The target is UPF0342 protein HPY66_3350, from Bacillota.

Target sequence: MNPYDIAHQLARTLKDSPEYKEYRELKKVVDADEEKKKIVEDFRKKQYELQTMKAMGQDIGEGEMEKLHYLYNLASMDENIKSLIRAEQRLGQLLTDIYKIIGDALKPEEQI

Starting nanobody, numbered sequentially from its first residue: EVQLVESGGGLVQAGGSLRLSCVASGITLSDNILAWYRQPPGNERDWVATIFFLLTFYADSVKGRFTVSRDNAKNTLYLQMNSLEPEDTATYYCWDPENQIWGQGTLVTVSS

The two are predicted to dock like this:
């Protein structure tokens, strides 16, 4: 069995996972409301910006943190938005765990 | 009753260390975002530190001296403050933006 066949099986398993199904259901609910959809998009954009700035070694200013806090506060006013953000986190963690399994298996044997 | 209660404040000499705790009751602290703010006497509340997923961010004035962390098993947010200066004198508050709740504050006084 070659790696591409197993990768396709993994992709099917991920699409059937509780994490992905919960994410999809919540995303449908949130995306049906344009105001809520925009809140989540603004939150995701800010999250990505901060992760990128941190990875590049850039200082994060007080203004950027206040904006992040505001977006979380706004998102918390709706239970569906709040649940969607948490569902995305859980799905992201599942994918991170899978990538770590692959990465650990492919590392050259060396001192720990 | 849902509340955040800070503790660990007090009088400390310049160069000293203090560890603040923020314990949540009636609610579970956010897994996603938690922050520390401080209000110097007669001044506005200023951002100090944020823990955002696995990332930590600090105001320039405390960077290198303060460390934010959390213990999910104890439902507690911490702020380790080292190399304290008189300018760090303030009431310190914890903030959970996702759950929209502030703590009551704990006073830190740093003498020269």
């Amino acid at each position: 069995m070659n790696p591409y066949d197993i990768a396709h099986q993994l992709a099917r398993t991920l699409k059937d996972s509780p994490e992905y199904k919960e994410y999809r259901e919540l995303k449908k609910v949130v995306d049906a409301d344009e105001e809520k959809k925009k809140i989540v998009e603004d939150f995701r954009k800010k999250q990505y910006e901060l992760q990128t700035m941190k990875a590049m070694g850039q200082d994060i200013g007080e203004g950027e943190m206040e904006k992040l806090h505001y977006l979380y506060n706004l998102a918390s006013m709706d239970e569906n938005i709040k649940s969607l953000i948490r569902a995305e986190q859980r799905l992201g963690q599942l994918l991170t765990d899978i990538y770590k399994i692959i990465g650990d298996a492919l590392k050259p044997e060396e001192q720990i | 009753e849902v509340q955040l209660v800070e503790s660990g404040g007090g009088l400390v000499q310049a160069g000293g260390s203090l560890r603040l705790s923020c314990v949540a009751s009636g609610i579970t602290l956010s897994d996603n975002i938690l922050a520390w703010y401080r209000q110097p006497p007669g001044n506005e509340r200023d951002w100090v530190a944020t823990i955002f997923f696995l990332l930590t961010f600090y105001a320039d004035s405390v960077k290198g001296r303060f460390t934010v962390s959390r213990d999910n098993a104890k439902n507690t947010l911490y702020l380790q403050m080292n190399s304290l200066e008189p300018e760090d004198t303030a009431t310190y508050y914890c903030w959970d933006p996702e759950n929209q709740i502030w703590g009551q504050g704990t006073l830190v006084t740093v003498s020269s």

Every gain, loss or lack of change described here is a computed estimate, not a laboratory measurement.

## Thr50Gly

The first candidate changes one CDR2 residue of the binder. Thr50 rests against the target's Met65 and hydrogen-bonds to its His69. Glycine has no side chain to do either.

If this binder is edited by Thr50Gly, it is predicted to bind the target less strongly. The model no longer settles on one way of docking, so there are no new contacts to read. The likely reason is the loss of threonine's small, partly polar side chain. The starting design remains the current lead.

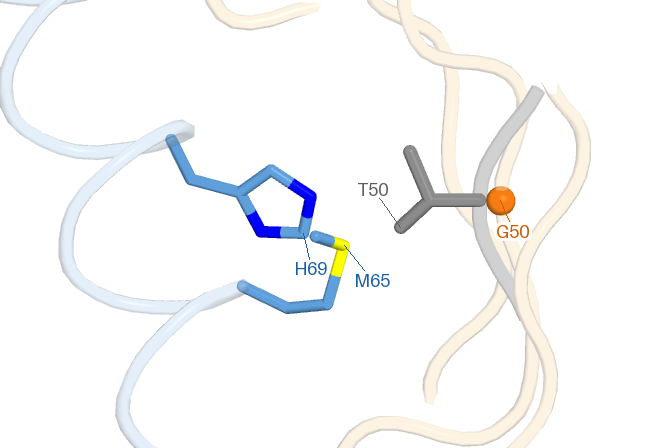
Close-up of Thr50Gly, laid onto the earlier design's pose, with target residues Met65 and His69; the old side chain is gray, the new one orange and the target blue. Only one of the repeated predictions is pictured each time, with dashes for its possible hydrogen bonds; only those that persist from model to model count as bonds in the text.

## Leu55Phe with Trp95Thr

This candidate pairs two swaps. Leu55, in CDR2, lies against the target's Gln51. Trp95, in CDR3, only grazes His69 and Asn73.

Introducing Leu55Phe and Trp95Thr into the binder is predicted to lower its affinity for the target. The docking becomes uncertain, and the pair can't be separated. One swap adds an aromatic ring beside a polar glutamine while the other removes one, and either could be responsible. The lead is unchanged.

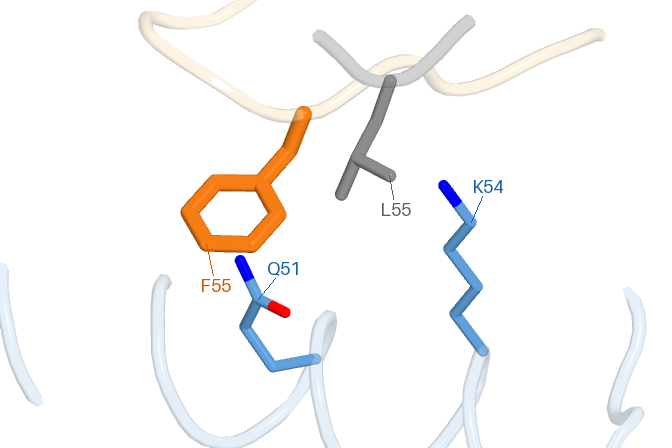
Close-up of Leu55Phe, with target residues Gln51 and Lys54.

## Phe53Trp with Phe57Val

Both swaps are in CDR2. Phe53 rests against the target's Gln89, while Phe57 covers Lys54, Ile60 and Met65.

It is through Phe53Trp and Phe57Val that the binder is modified, and its modelled affinity for the target falls. No reliable pose emerges. Valine is much smaller than phenylalanine and probably covers less of that greasy patch, though the larger Trp53 may also contribute. Neither swap is kept.

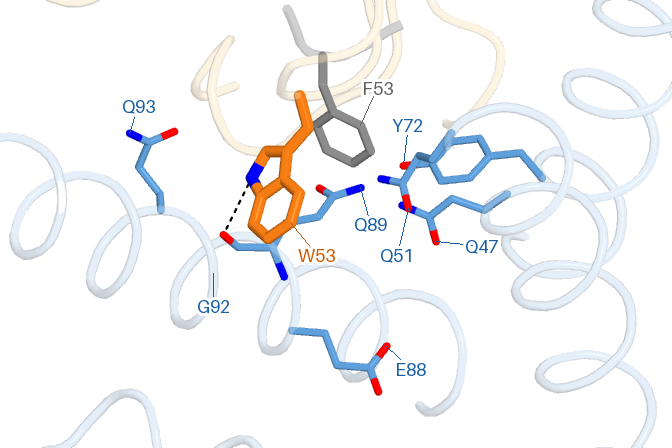
Close-up of Phe53Trp, with target residues Gln47, Gln51, Tyr72, Glu88, Gln89, Gly92 and Gln93.

## Phe57Arg

Here Phe57 changes alone. In the lead it sits against the target's Lys54, Ile60 and Met65, and arginine would bring a long, positively charged chain to the same place.

Summary for Phe57Arg: a predicted setback. The model loses its confident placement of the binder. A positive charge near Lys54 and two greasy side chains is probably a poor match. The lead keeps Phe57.

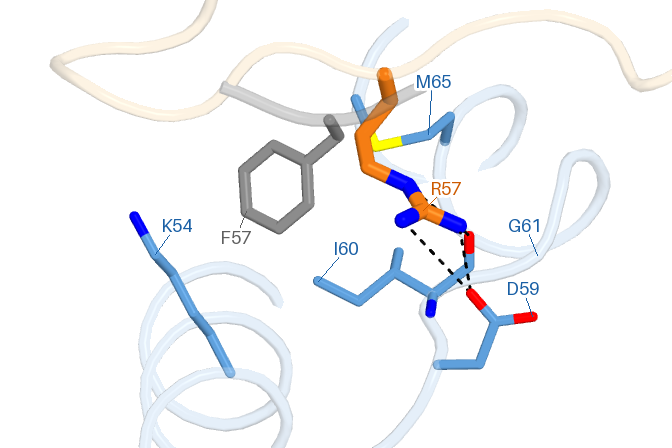
Close-up of Phe57Arg, with target residues Lys54, Asp59, Ile60, Gly61 and Met65.

## Ile33Thr with Leu55Lys

Let's talk about Ile33Thr and Leu55Lys. Ile33, in CDR1, lies against the target's Leu68, His69 and Tyr72. Leu55, in CDR2, touches Gln51.

Together they are predicted to hurt binding to the target. The pose is again unsettled. Threonine is smaller and more polar than isoleucine, which probably suits the surface around Leu68 and Tyr72 less well, but Leu55Lys can't be cleared of blame. The lead stands.

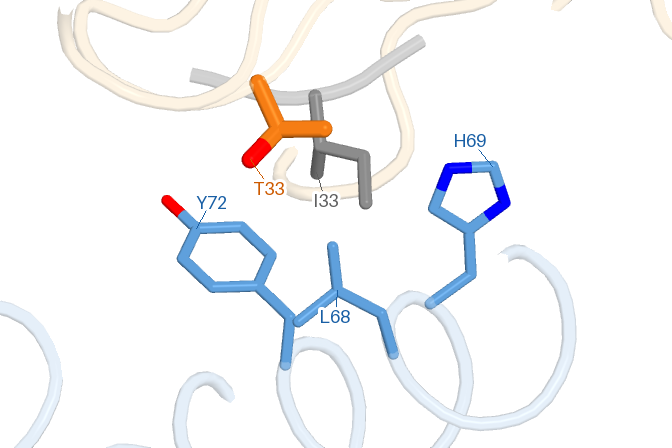
Close-up of Ile33Thr, with target residues Leu68, His69 and Tyr72.

## Thr50Asn

Position 50 returns, again alone. Thr50 still touches Met65 and hydrogen-bonds to His69 on the target. Asparagine keeps hydrogen-bonding ability but is bulkier and lacks threonine's methyl group.

With Thr50Asn, the hold of the binder on the target is expected to loosen. The model can't place the complex with confidence. Polarity alone seems not to be enough here; the small, half-greasy character of threonine may matter too. Thr50 stays.

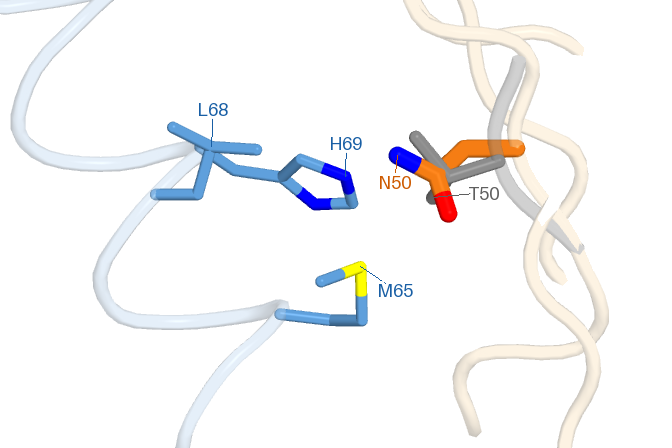
Close-up of Thr50Asn, laid onto the earlier design's pose, with target residues Met65, Leu68 and His69.

## Phe53Leu with Glu98Lys

Phe53, in CDR2, rests against the target's Gln89. Glu98, in CDR3, does more: it lies against Tyr72 and Lys82, forms a salt bridge with Arg86, and its backbone hydrogen-bonds to Ser76.

If this binder is edited by Phe53Leu and Glu98Lys, it is predicted to bind the target less strongly. No dependable pose remains. Lys98 would place a positive charge near Lys82 and Arg86, a likely source of repulsion, although Phe53Leu changed as well. Both are dropped.

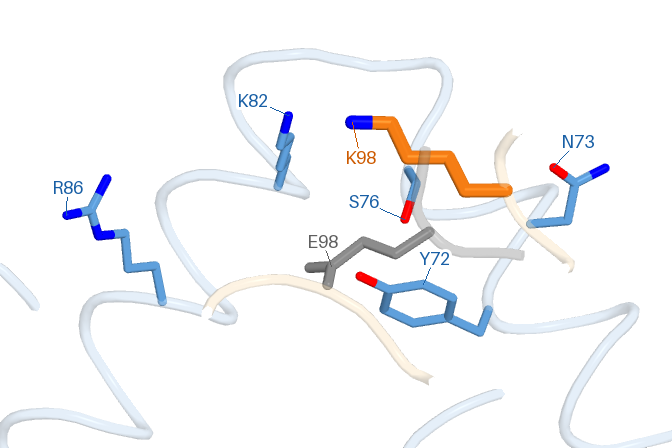
Close-up of Glu98Lys, with target residues Tyr72, Asn73, Ser76, Lys82 and Arg86.

## Phe53Glu with Phe57Pro

Two CDR2 aromatics change at once: Phe53, against the target's Gln89, and Phe57, against Lys54, Ile60 and Met65.

Introducing Phe53Glu and Phe57Pro into the binder is predicted to lower its affinity for the target. The docking is no longer well defined. Two aromatic rings are lost together, which probably strips away greasy contact, but the share of each can't be told. The lead keeps both phenylalanines.

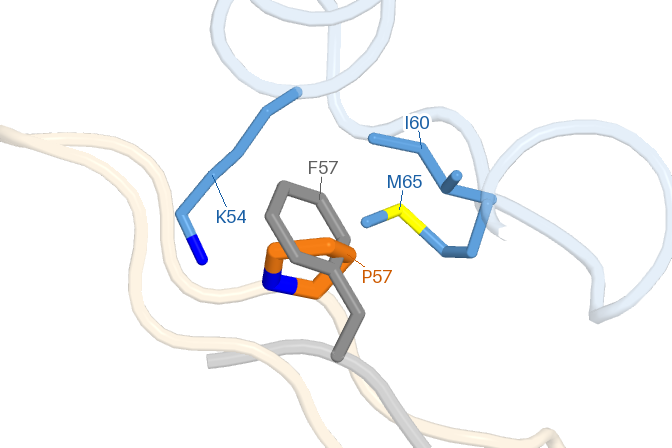
Close-up of Phe57Pro, with target residues Lys54, Ile60 and Met65.

## Leu55Val with Pro97Tyr

Leu55, in CDR2, touches the target's Gln51. Pro97, in CDR3, sits close to His69, Tyr72, Asn73 and Ser76 without making much contact.

It is through Leu55Val and Pro97Tyr that the binder is modified, and its predicted affinity for the target falls. The model finds no convincing pose. Tyrosine is far bulkier than proline and may crowd this spot, but that remains a guess while Leu55Val is also present. The lead is not replaced.

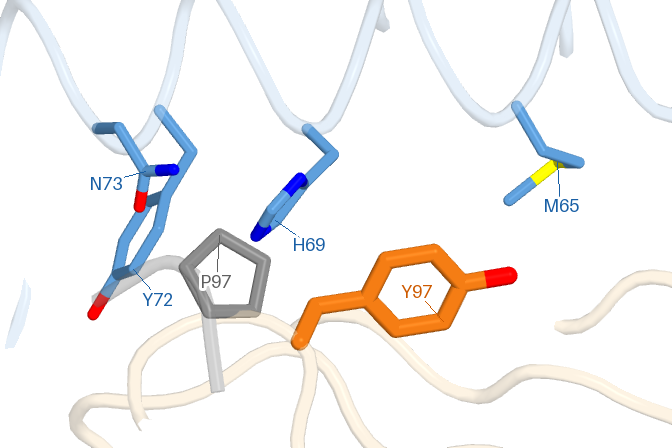
Close-up of Pro97Tyr, with target residues Met65, His69, Tyr72 and Asn73.

## Glu98Ile

Glu98 now changes alone. In the lead it has its salt bridge with the target's Arg86, contact with Tyr72 and Lys82, and a backbone hydrogen bond to Ser76.

Summary for Glu98Ile: a setback, by prediction. The pose becomes unreliable. Isoleucine carries no charge, so it can't pair with Arg86, and that is the likely cost. Glu98 is retained.

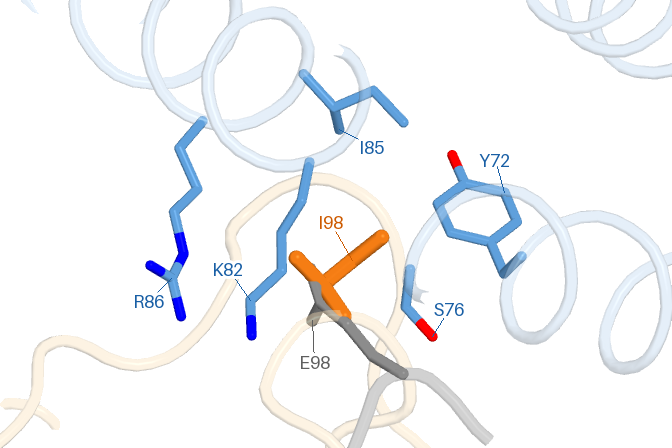
Close-up of Glu98Ile, with target residues Tyr72, Ser76, Lys82, Ile85 and Arg86.

## Pro97Ala

Let's talk about Pro97Ala, a single swap in CDR3. Pro97 is near the target's His69, Tyr72, Asn73 and Ser76 but has little hold on any of them.

It is predicted to help binding to the target, and by a large margin. Ala97 itself still only grazes Tyr72 and Asn73. The gains lie elsewhere: the binder's Asp31 now rests against Arg86, and its backbone hydrogen-bonds to Arg86 and Tyr72. Asn32 loses contact with Tyr72, and Phe52 with Leu68. Perhaps the smaller residue lets the binder settle differently, though the contacts don't prove it. Pro97Ala is carried forward in the new lead.

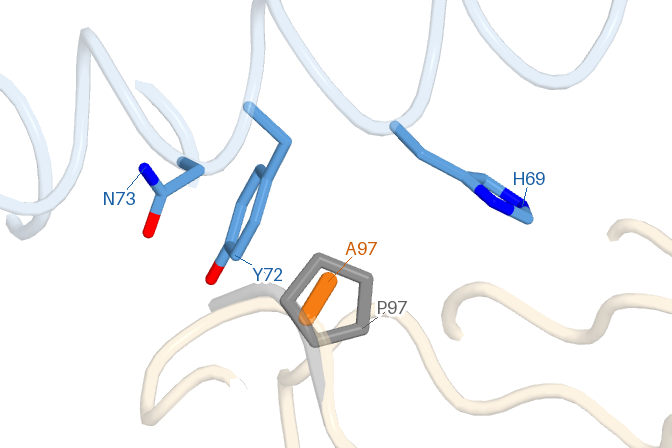
Close-up of Pro97Ala, with target residues His69, Tyr72 and Asn73.

## Ile33Met with Leu55Asn

In the current lead, Ile33 of CDR1 lies against the target's Phe43, Leu68 and Tyr72, and Leu55 of CDR2 against Gln47 and Gln51.

With Ile33Met and Leu55Asn, the hold of the binder on the target is predicted to tighten. Met33 keeps its three neighbors and adds His69. Asn55 gives up Gln47 but gains a hydrogen bond to Gln51, a sensible pairing of polar groups. The two were changed together, so the credit is shared. Both join the lead.

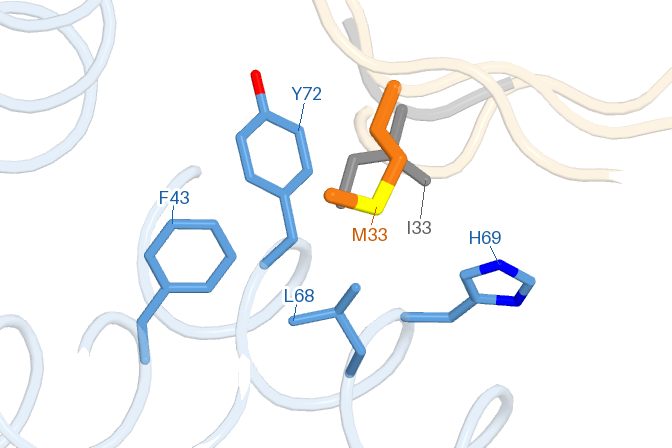
Close-up of Ile33Met, with target residues Phe43, Leu68, His69 and Tyr72.

## Phe52Trp

Phe52, in CDR2, sits among the target's Phe43, Tyr72, Ile85 and Gln89. This candidate exchanges one aromatic for a larger one.

If this binder is edited by Phe52Trp, it is predicted to bind the target about as strongly. Trp52 touches the same four residues, which probably explains the small effect. Minor contacts shift nearby, including the loss of Met33's contact with His69. The lead keeps Phe52.

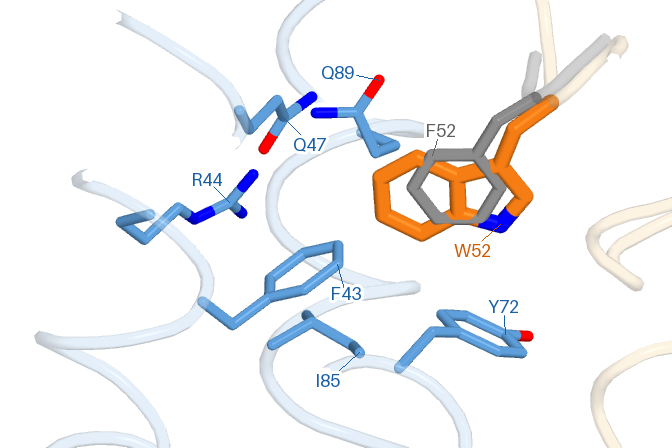
Close-up of Phe52Trp, with target residues Phe43, Arg44, Gln47, Tyr72, Ile85 and Gln89.

## Phe52Trp with Phe57Trp

The same swap returns with a second. Phe52 has the neighbors just described; Phe57 now covers the target's Leu50, Gln51, Lys54, Ile60 and Met65.

Introducing Phe52Trp and Phe57Trp into the binder is predicted to keep its affinity for the target roughly where it was. Trp52 again holds its four contacts. Trp57 reaches Leu68 but gives up Gln51 and Lys54, so gains and losses may offset each other. Neither swap is adopted.

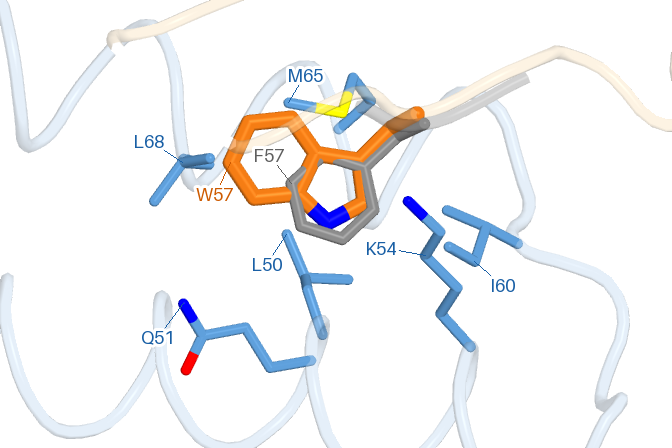
Close-up of Phe57Trp, with target residues Leu50, Gln51, Lys54, Ile60, Met65 and Leu68.

## Asn55Tyr with Phe57Gly

Both positions are in CDR2. Asn55 touches and hydrogen-bonds to the target's Gln51, while Phe57 covers Leu50, Gln51, Lys54, Ile60 and Met65.

It is through Asn55Tyr and Phe57Gly that the binder is modified, and its modelled affinity for the target falls sharply. The confident pose disappears. Glycine leaves nothing to cover the greasy patch, a probable contributor, but Asn55Tyr may add to the damage. The lead is untouched.

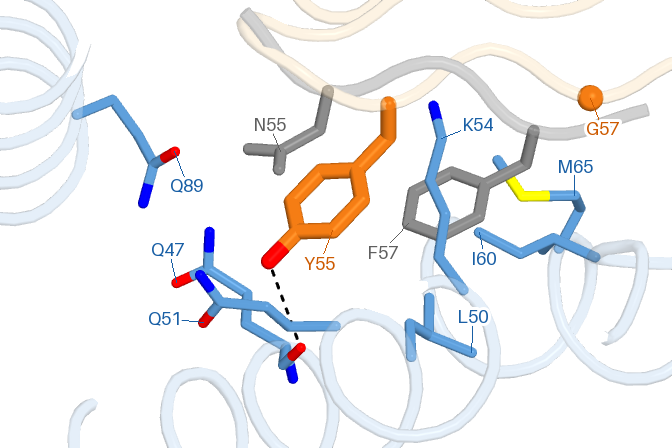
Close-up of Asn55Tyr and Phe57Gly, with target residues Gln47, Leu50, Gln51, Lys54, Ile60, Met65 and Gln89.

## Leu54Pro with Phe57Val

Leu54, in CDR2, lies against the target's Gln93 and Thr96. Phe57 has the same five neighbors as before.

Summary for Leu54Pro with Phe57Val: a large predicted setback. This time contacts can be read. Pro54 makes only slight contact with Gln51, and Val57 keeps Ile60 and Met65 but loses the other three. Two smaller side chains probably cover too little, though their shares are unknown. The lead holds.

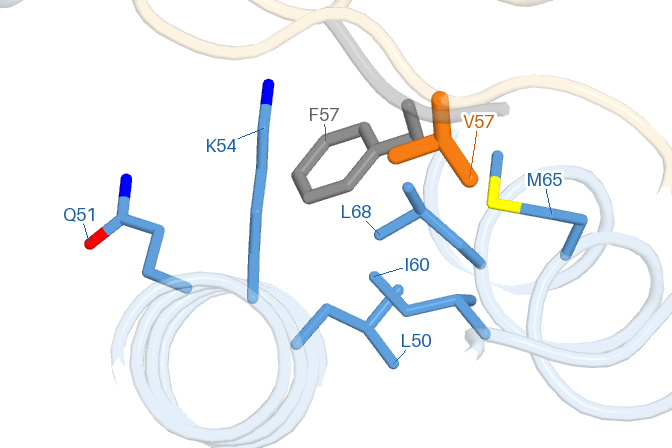
Close-up of Phe57Val, with target residues Leu50, Gln51, Lys54, Ile60, Met65 and Leu68.

## Phe52Tyr with Phe53Met

Let's talk about Phe52Tyr and Phe53Met. Phe52 sits against the target's Phe43, Tyr72, Ile85 and Gln89, and Phe53 against Arg86 and Gln89.

The pair is predicted to hurt binding to the target. Tyr52 gains Gln47 and a hydrogen bond to Gln89 but loses Ile85; Met53 keeps Gln89 and loses Arg86. With contacts both won and lost, they don't clearly explain the result. The lead retains both phenylalanines.

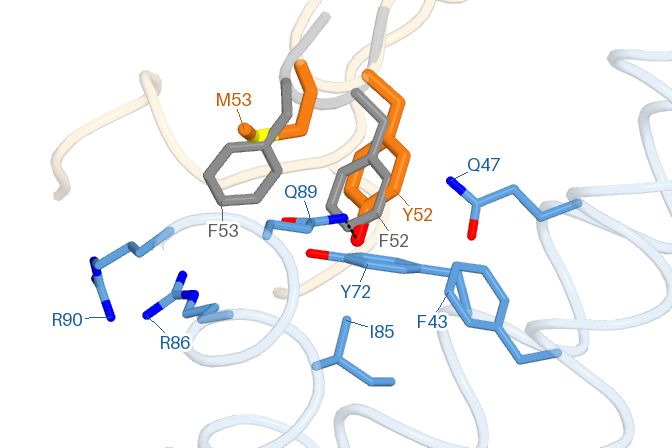
Close-up of Phe52Tyr and Phe53Met, with target residues Phe43, Gln47, Tyr72, Ile85, Arg86, Gln89 and Arg90.

## Leu29Val with Phe57Trp

Leu29, in CDR1, has no steady contact with the target. Phe57, in CDR2, covers Leu50, Gln51, Lys54, Ile60 and Met65.

With Leu29Val and Phe57Trp, the hold of the binder on the target is predicted to tighten. Val29 still makes no steady contact. Trp57 gives up Gln51 but adds Gln47 and Leu68, and its larger aromatic surface may help. Since Trp57 brought no clear gain alongside Trp52, the credit stays open. Both swaps enter the lead.

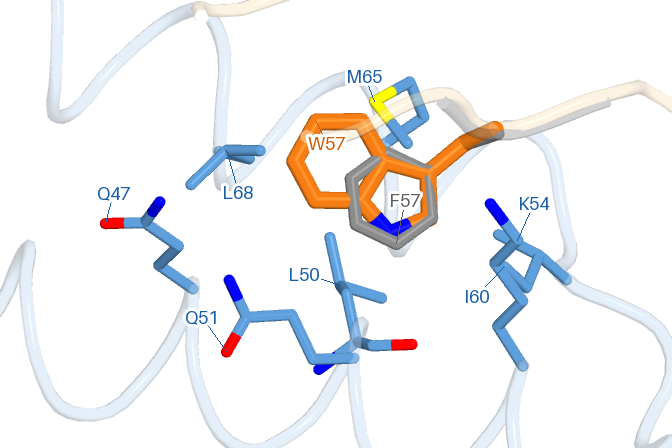
Close-up of Phe57Trp, with target residues Gln47, Leu50, Gln51, Lys54, Ile60, Met65 and Leu68.

## What this target wants from a binder

The best design overall is this last lead, predicted to bind far better than the start. It carries Leu29Val, Ile33Met, Leu55Asn, Phe57Trp and Pro97Ala.

Final sequence: EVQLVESGGGLVQAGGSLRLSCVASGITVSDNMLAWYRQPPGNERDWVATIFFLNTWYADSVKGRFTVSRDNAKNTLYLQMNSLEPEDTATYYCWDAENQIWGQGTLVTVSS

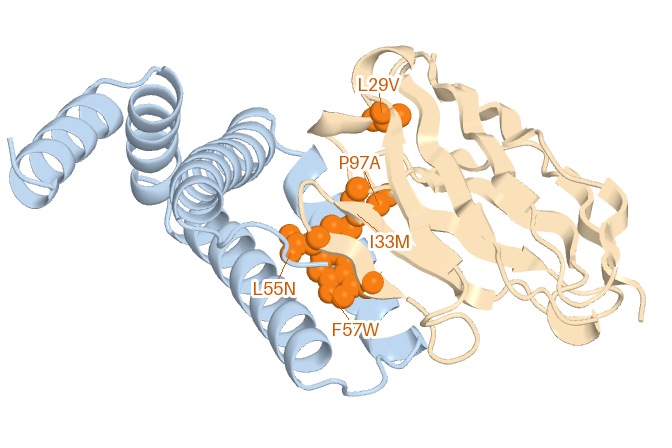
The whole final complex, target pale blue and binder pale orange, with the side chains that differ from the start as orange spheres.

The predictions favor a large aromatic at position 57, over the target's Leu50, Ile60 and Met65. Arginine alone fares worse there, as do valine, proline and glycine in pairs. Position 52 also suits an aromatic: tryptophan matches phenylalanine, while tyrosine was tried only alongside another swap.

Position 50 favors threonine, small and partly polar, beside Met65 and His69; both glycine and asparagine fall short. Position 98 favors glutamate, whose negative charge suits Lys82 and Arg86. Avoid a neutral greasy residue there, and probably a positive one.

Position 97 favors small alanine, the clearest single gain, and a bulky tyrosine looks risky. Methionine at 33 and asparagine at 55 look good together, but neither has been tested alone. Keeping Phe53 and Leu54 seems prudent, since every candidate that changed either was predicted to be weaker, always with a second swap present.